# Designing a minibinder against a DksA C4-type domain-containing protein

The target was a DksA C4-type domain-containing protein from Rhizobiaceae.

Target sequence: MTPTIDHLPKGWQPLAQEFVEKTEREFRGIVITNLSAKSGWLSVDIDKNTVRMQDFWRATKLCEGLSSTSWNVCVECGSHHAEQRPGHIMPICDDCLN

Starting minibinder: QRIFSKKEKEYILARQRIKFTKDLIESSNYSKKEKLKLLKILKKQYEEVAKNFMLSKKNKELIDKEIFN

The predicted pose of the binder on its target:
Amino acid sequence: MTPTIDHLPKGWQPLAQEFVEKTEREFRGIVITNLSAKSGWLSVDIDKNTVRMQDFWRATKLCEGLSSTSWNVCVECGSHHAEQRPGHIMPICDDCLN
Amino acid sequence: QRIFSKKEKEYILARQRIKFTKDLIESSNYSKKEKLKLLKILKKQYEEVAKNFMLSKKNKELIDKEIFN
């Protein structure tokens, strides 16, 4: 079951979609159960019963990579030139701030 | 309303990795003995993360709450 992406900040929706597609491409049978916006980063939940033993560490790294990338992706437009700023706990780029 | 420093971001990522790995080990088809071995290794990693990031107790608790719901 593909998780819904529509509840995420607009600028993070392409990032989340790319993650889902990469996960489906690289992992056999892994089910993503949720994608959620935390306090400035995108977090993923995976059905732990669907992760093969051989995929264990790669899946961990993939999920960590999503969260790490999301800190620099604008929640408004998806620019990869964003950061958390005073008054903007969710990352925002200069163009969207101004 | 919280901006995370680079050190705090590194802590968040390490804690999420540890949570994810623990959940995978516990749900796996490994034997009880193999799970205990893997969880012992993970506990050592957790202790190292907690030691290496000299964050205040309050900040660690806030971050852990966000990660572990």

All structures here were modelled, and every verdict on binding is a prediction drawn from a computed interface score rather than a measurement.

## The binder's second and third helices and nearby loops

The first mutant combined E34->D in the binder's helix 2 with K57->D in helix 3. Neither original residue touched the target consistently. The mutant ranked higher than the starting design and became the baseline. Neither aspartate made a steady contact either, so the contacts did not explain the gain.

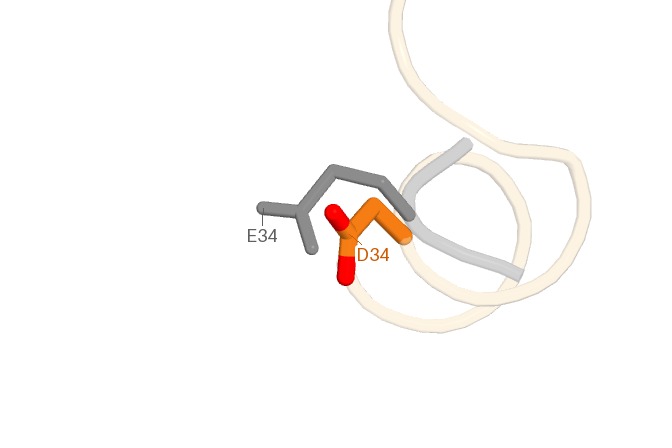
E34->D, with no target residue close enough to draw; close-ups show old side chains in gray, new ones in orange and target residues in blue. The close-ups each come from a single predicted structure, whose polar contacts are dashed; the discussion ignores those that don't recur across predictions.

Next came N29->A and Y30->F in the loop after helix 1. N29 had grazed the target's M53, and Y30 had rested against it. The pair was predicted to be harmful and was dropped. No reliable binding pose emerged. Both mutations removed polar groups, which may have helped to shape the loop, but their effects could not be separated.

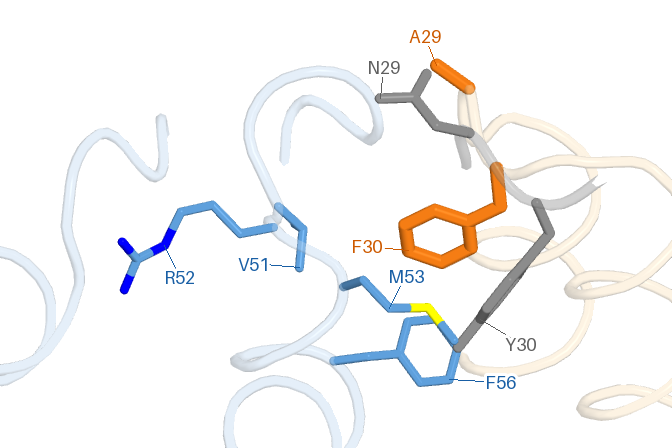
Y30->F and N29->A near the target's V51, R52, M53 and F56.

Q45->L in helix 2 and F53->Y in a later loop replaced two residues with no lasting target contact. This mutant was far superior by the score and became the baseline. The new side chains also stayed off the target, but contacts shifted elsewhere: binder F20 took over from L24 against target V51, I41 reached target F56, and the backbone of N29 hydrogen-bonded to target N49. The mutations may have acted indirectly, by adjusting how the binder's helices sat together.

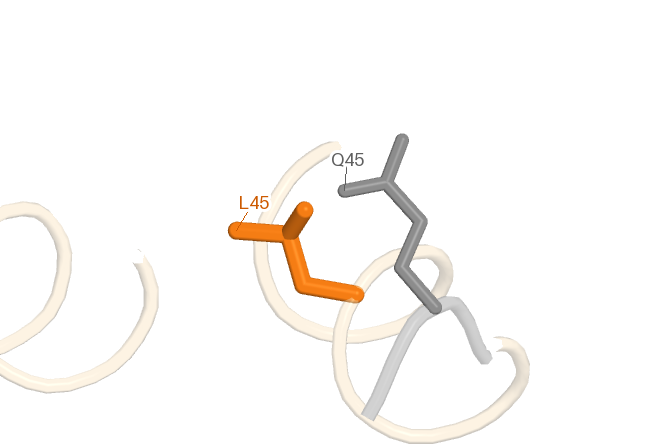
Q45->L, with no target residue near enough to be shown.

## Helix 1 and the ends of the binder

R17->Y and F20->M altered the middle of helix 1. R17 had formed a salt bridge with the target's E64 and touched T60, while F20 had lain against the target's V51, F56, A59 and T60. The modelled interaction got much weaker, and the baseline stood. Y17 touched target W57, T60, K61 and E64 but could not supply the salt bridge, and M20 reached only target T60 and C63. Losing both a charge pair and a broad ring on a hydrophobic patch probably outweighed the added contacts.

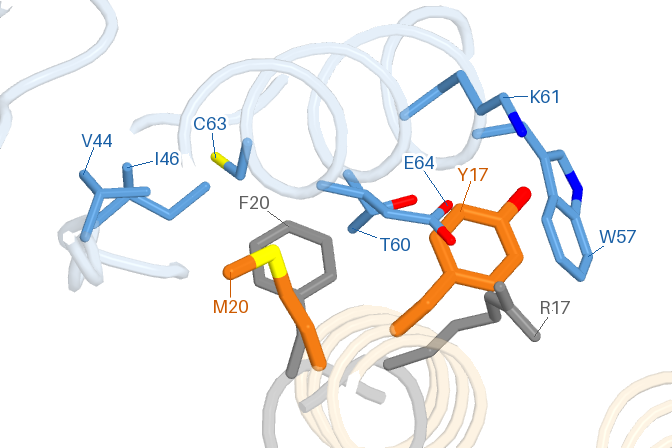
F20->M and R17->Y with the target's I46, W57, T60, K61, C63 and E64.

The next mutant carried I3->Q and D34->S. In the baseline, I3 in the N-terminal loop lay along the target's Q84, R85 and P86, and D34 had come to touch target M53. The mutant ranked far lower and was discarded. The binder adopted a different pose, with Q3 off the target and S34 against target L97. A polar residue at position 3 may have released a hydrophobic anchor, although S34 could have contributed.

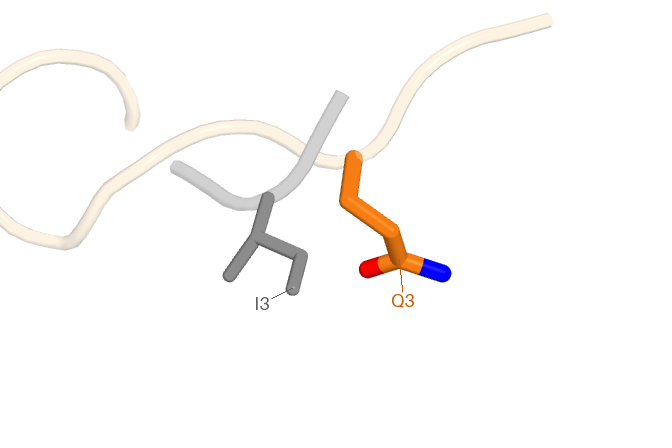
I3->Q, with the old binder laid onto the new pose and no target residue close enough to draw.

I12->T, S28->I, L38->F and E66->R were tested together. I12 had touched the target's W41 and W71, S28 its K48, and L38 its M53 and F56. E66, in helix 3, had hydrogen-bonded to target K38 and S39 and leaned on W41. The combination was inferior by the score and was not kept. F38 retained both partners and I28 moved to target N49, but T12 lost W71, and R66 merely touched S39. Reduced tryptophan coverage and the missing hydrogen bonds at position 66 were plausible causes.

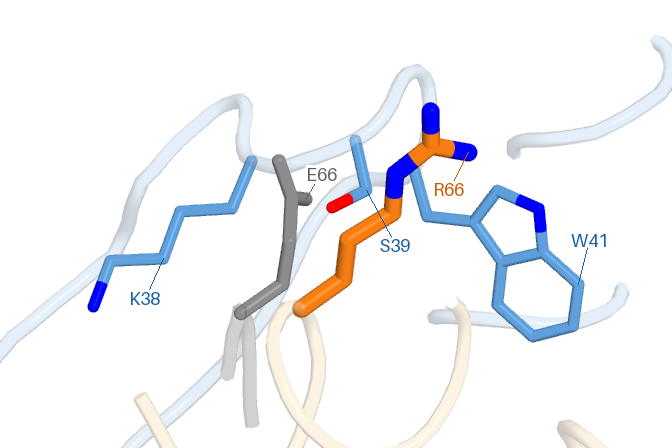
E66->R beside the target's K38, S39 and W41.

L13->G and E66->Y replaced a helix 1 leucine that touched the target's E64 and W71, and the same glutamate bonded to target K38 and S39. They were predicted to be damaging, so the baseline remained. G13 only brushed E64, and Y66 lay against S39 and W41 without hydrogen bonds. Glycine offers no side chain for packing and tends to destabilize helices, so either mutation could have been responsible.

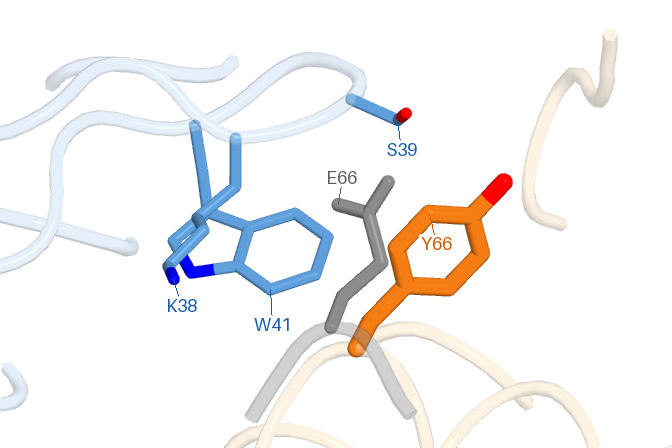
E66->Y with target residues K38, S39 and W41.

## The loops on either side of helix 1

S28->P and Y30->K changed the loop after helix 1. S28 had touched the target's K48, while Y30 had covered target V51, R52 and M53 and hydrogen-bonded to the V51 backbone. The pair was predicted to be tolerated, ranking about level with the baseline, and was not adopted. P28 touched target N49, and K30 bonded to the backbones of target K48 and V51 while still contacting M53. A long, flexible side chain apparently could stand in for the ring.

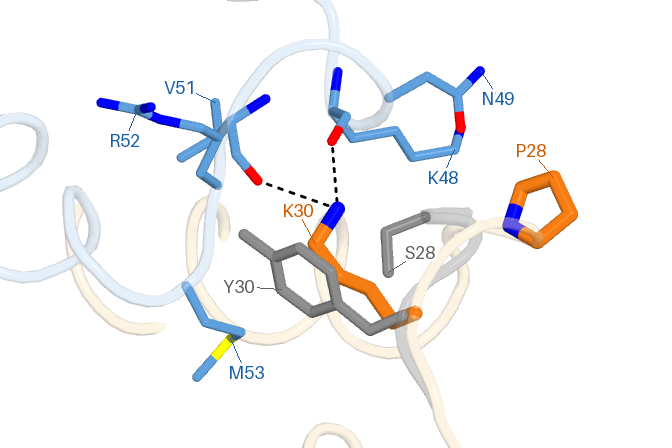
Y30->K and S28->P among the target's K48, N49, V51, R52 and M53.

I3->L and Y30->L placed leucine in both loops, where I3 had met the target's Q84, R85 and P86, and Y30 its V51, R52 and M53. By the score, the mutant was greatly inferior, and it was set aside. The model could not place it on the target with confidence, so this mutant alone could not show which leucine was at fault.

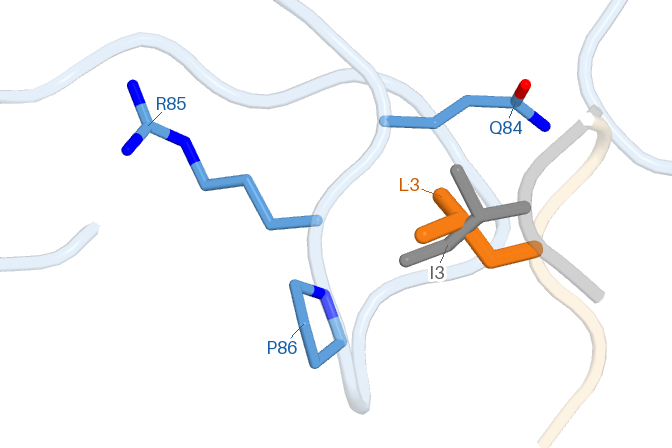
I3->L next to the target's Q84, R85 and P86.

Y30->L was then paired with S28->K, replacing the tyrosine on target V51, R52 and M53 and the serine on target K48. The modelled interaction got stronger, and this mutant became the baseline. L30 lay against R52 and M53, and the backbone of K28 hydrogen-bonded to target N49. Binder F20 also gained target I46, and L24 regained V51, so better seating of helix 1 may have helped. Since L30 was acceptable here, I3->L became the likelier cause of the preceding loss.

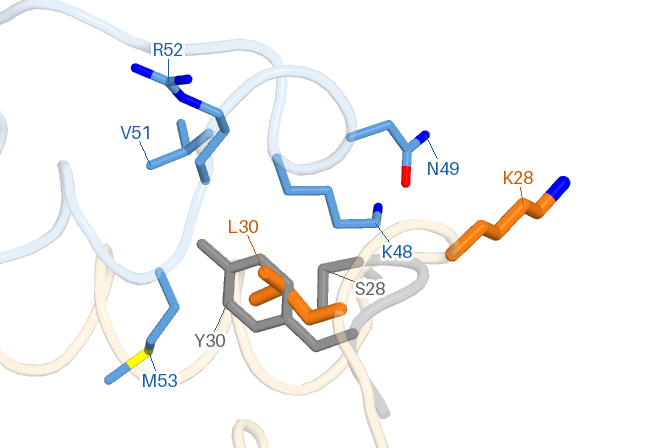
Y30->L and S28->K near the target's K48, N49, V51, R52 and M53.

K19->Y and L30->V followed. K19, in helix 1, had formed a salt bridge with the target's D45, and L30 had contacted target R52 and M53. The mutant ranked much lower and was not carried forward. Neither new residue held a steady contact, and binder Q16 lost its hydrogen bonds to target W41 and S67. Valine was probably too short to reach M53 as tyrosine, lysine and leucine had, while Y19 lacked the charge to pair with D45.

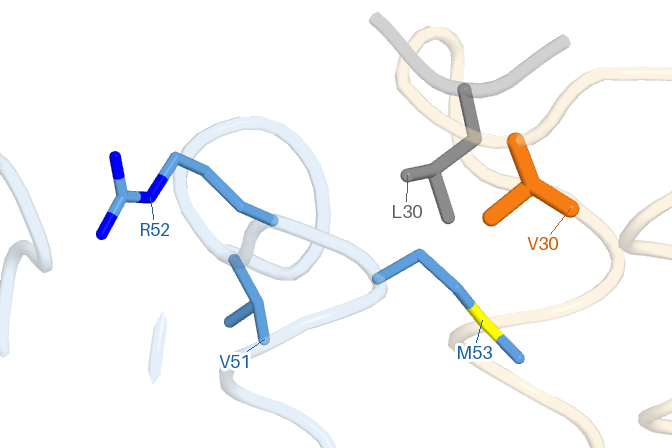
L30->V with the target's V51, R52 and M53.

## Around the target's tryptophans and the loop containing P86

The next mutant brought together Q16->M, N29->S, N59->R and L62->K. Q16 had touched the target's W41 and hydrogen-bonded to its W41, S43 and S67, and N29 had bonded to the backbone of target N49. N59 and L62, in helix 3, had no steady contacts. The set was predicted to be advantageous and became the baseline. M16 rested on S67, S29 kept the bond to N49 and packed against it, and R59 and K62 stayed off the target. Binder F4 gained target I89 and L13 gained target S68. The hydrogen bonds of Q16 and the K19 salt bridge, which also disappeared, thus seemed dispensable, but no single mutation could be credited.

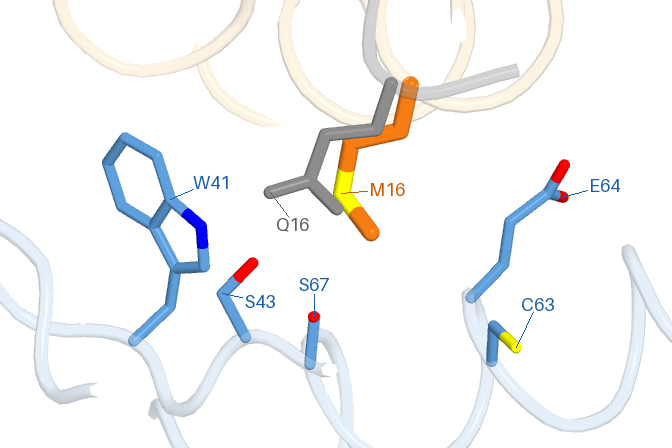
Q16->M among the target's W41, S43, C63, E64 and S67.

Q1->A and K9->R changed the binder's first residue, which had only skimmed the target's G87, and a helix 1 lysine that lay on target W71. The pair was predicted to be very harmful and was rejected. No dependable pose was found, a larger effect than these modest contacts could explain.

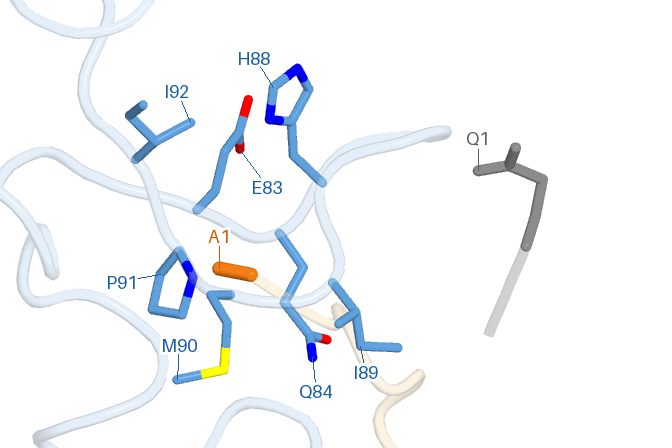
Q1->A, laid onto the earlier design's pose, near the target's Q84, H88, I89 and M90.

In the mutant with I3->V and K19->Y, the old isoleucine had spanned the target's Q84, R85 and P86, while the lysine by now scarcely reached target D45. The modelled interaction got weaker, leaving the baseline in place. V3 kept Q84 and R85 but lost P86, and Y19 had no steady partner. Binder E66 also lost hydrogen bonds to target K38 and S39. Together with the glutamine and leucine mutants, this suggested that position 3 depended on both the length and the branching of isoleucine.

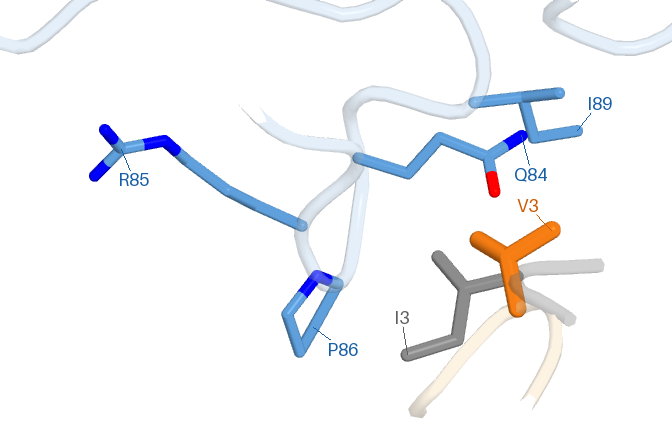
I3->V beside the target's Q84, R85, P86 and I89.

K9->R, I12->M, E26->K and E66->S came next. K9 had touched the target's W71, I12 its W41 and W71, and E26 its K48, while E66 had bonded to target K38 and S39 and touched W41. The mutant ranked far below the baseline and was dropped. R9, M12 and K26 kept the same partners, but S66 retained only a hydrogen bond to S39, and binder F4 lost W41. Thinner contact around W41 and a new positive charge beside target K48 may both have been costly.

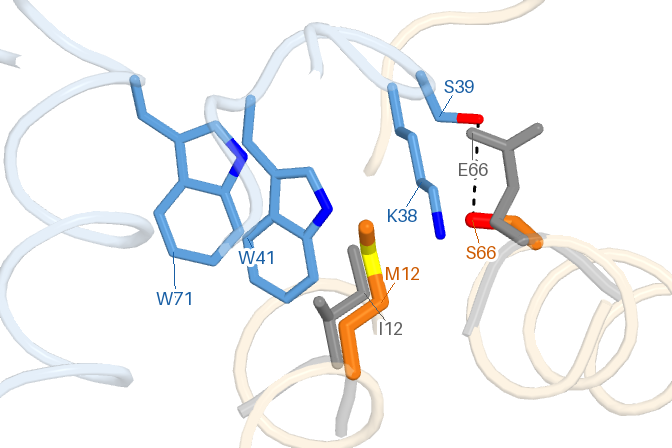
E66->S and I12->M with the target's K38, S39, W41 and W71.

## Around the target's K48

K19->W and L24->A both fell in helix 1, where K19 had grazed the target's D45 and L24 had nestled against target K48, V51 and F56. They were predicted to be severely damaging and were not retained. W19 still hardly touched D45, whereas A24 kept only F56, and binder I41 lost its contact with that ring. Shrinking the leucine probably left a gap in the hydrophobic center of the interface, although the tryptophan's effect was not isolated.

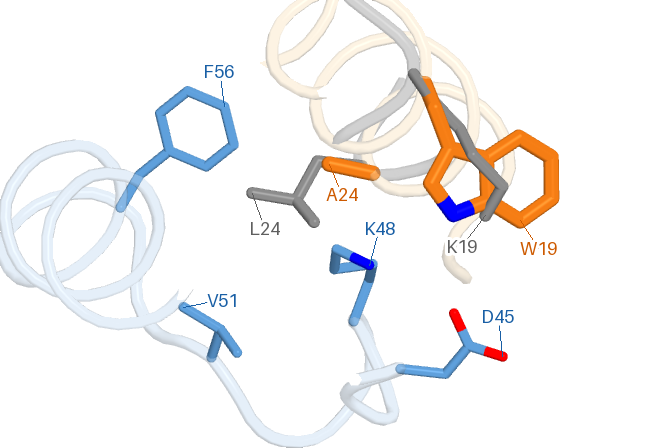
L24->A and K19->W near the target's D45, K48, V51 and F56.

Another mutant combined K9->R, S27->Y, S29->D and E66->V. K9 had lain on the target's W71, loop residues S27 and S29 had hydrogen-bonded to the backbones of target K48 and N49, and E66 had bonded to target K38 and S39. It was inferior by the score, and the baseline was kept. R9 still touched W71, but Y27 only brushed N49, D29 lost steady contact, and V66 touched target K38 and W41 without hydrogen bonds. Binder K28 also lost its bond to N49. The loss of polar attachments at two separate sites was the likely reason.

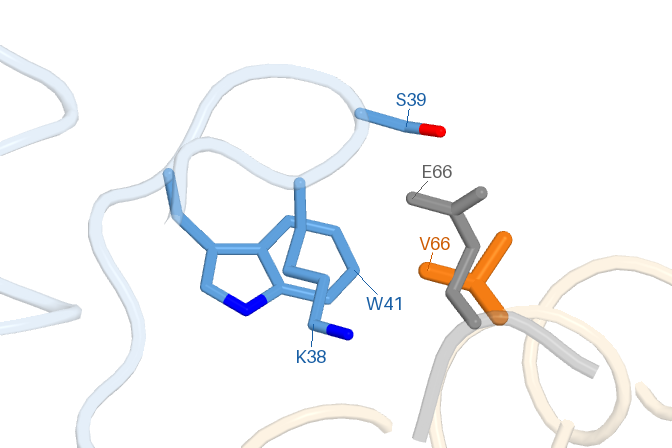
E66->V next to the target's K38, S39 and W41.

## What the target wants from a binder

The best design was the baseline established by Q16->M, N29->S, N59->R and L62->K, which also carried E34->D, K57->D, Q45->L, F53->Y, S28->K and Y30->L. It ranked far higher than the start, and its predicted interface was confident.

Final minibinder: QRIFSKKEKEYILARMRIKFTKDLIESKSLSKKDKLKLLKILKKLYEEVAKNYMLSDKRKEKIDKEIFN

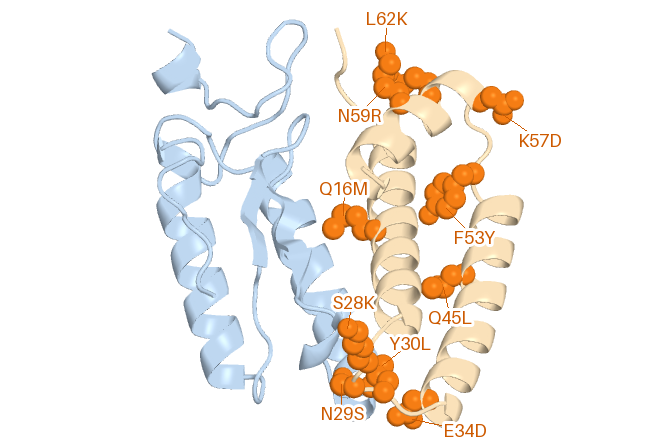
The final complex, with the target in pale blue, the binder in pale orange and side chains that differ from the start as orange spheres.

Because mutations were always tested in groups, preferences at single positions remained inferences. The predictions favored large hydrophobic side chains, binder F20 and L24, on the target patch around I46, V51 and F56, with L38 and I41 also covering F56. Binder K9, I12 and L13 covered target W71, and F4 and I12 met target W41. Isoleucine was preferred at position 3, along target Q84, R85 and P86, and position 30 suited a side chain long enough to reach target M53.

Among polar contacts, the predictions favored binder R17 paired with target E64, serines at 27 and 29 bonded to the backbones of target K48 and N49, and glutamate at 66 bonded to target K38 and S39. Methionine was acceptable at 16. The changes to avoid were shrinking the hydrophobic anchors, replacing I3 even with a close relative, placing an aromatic residue at 19, and giving up the salt bridge of R17 or the hydrogen bonds of E66.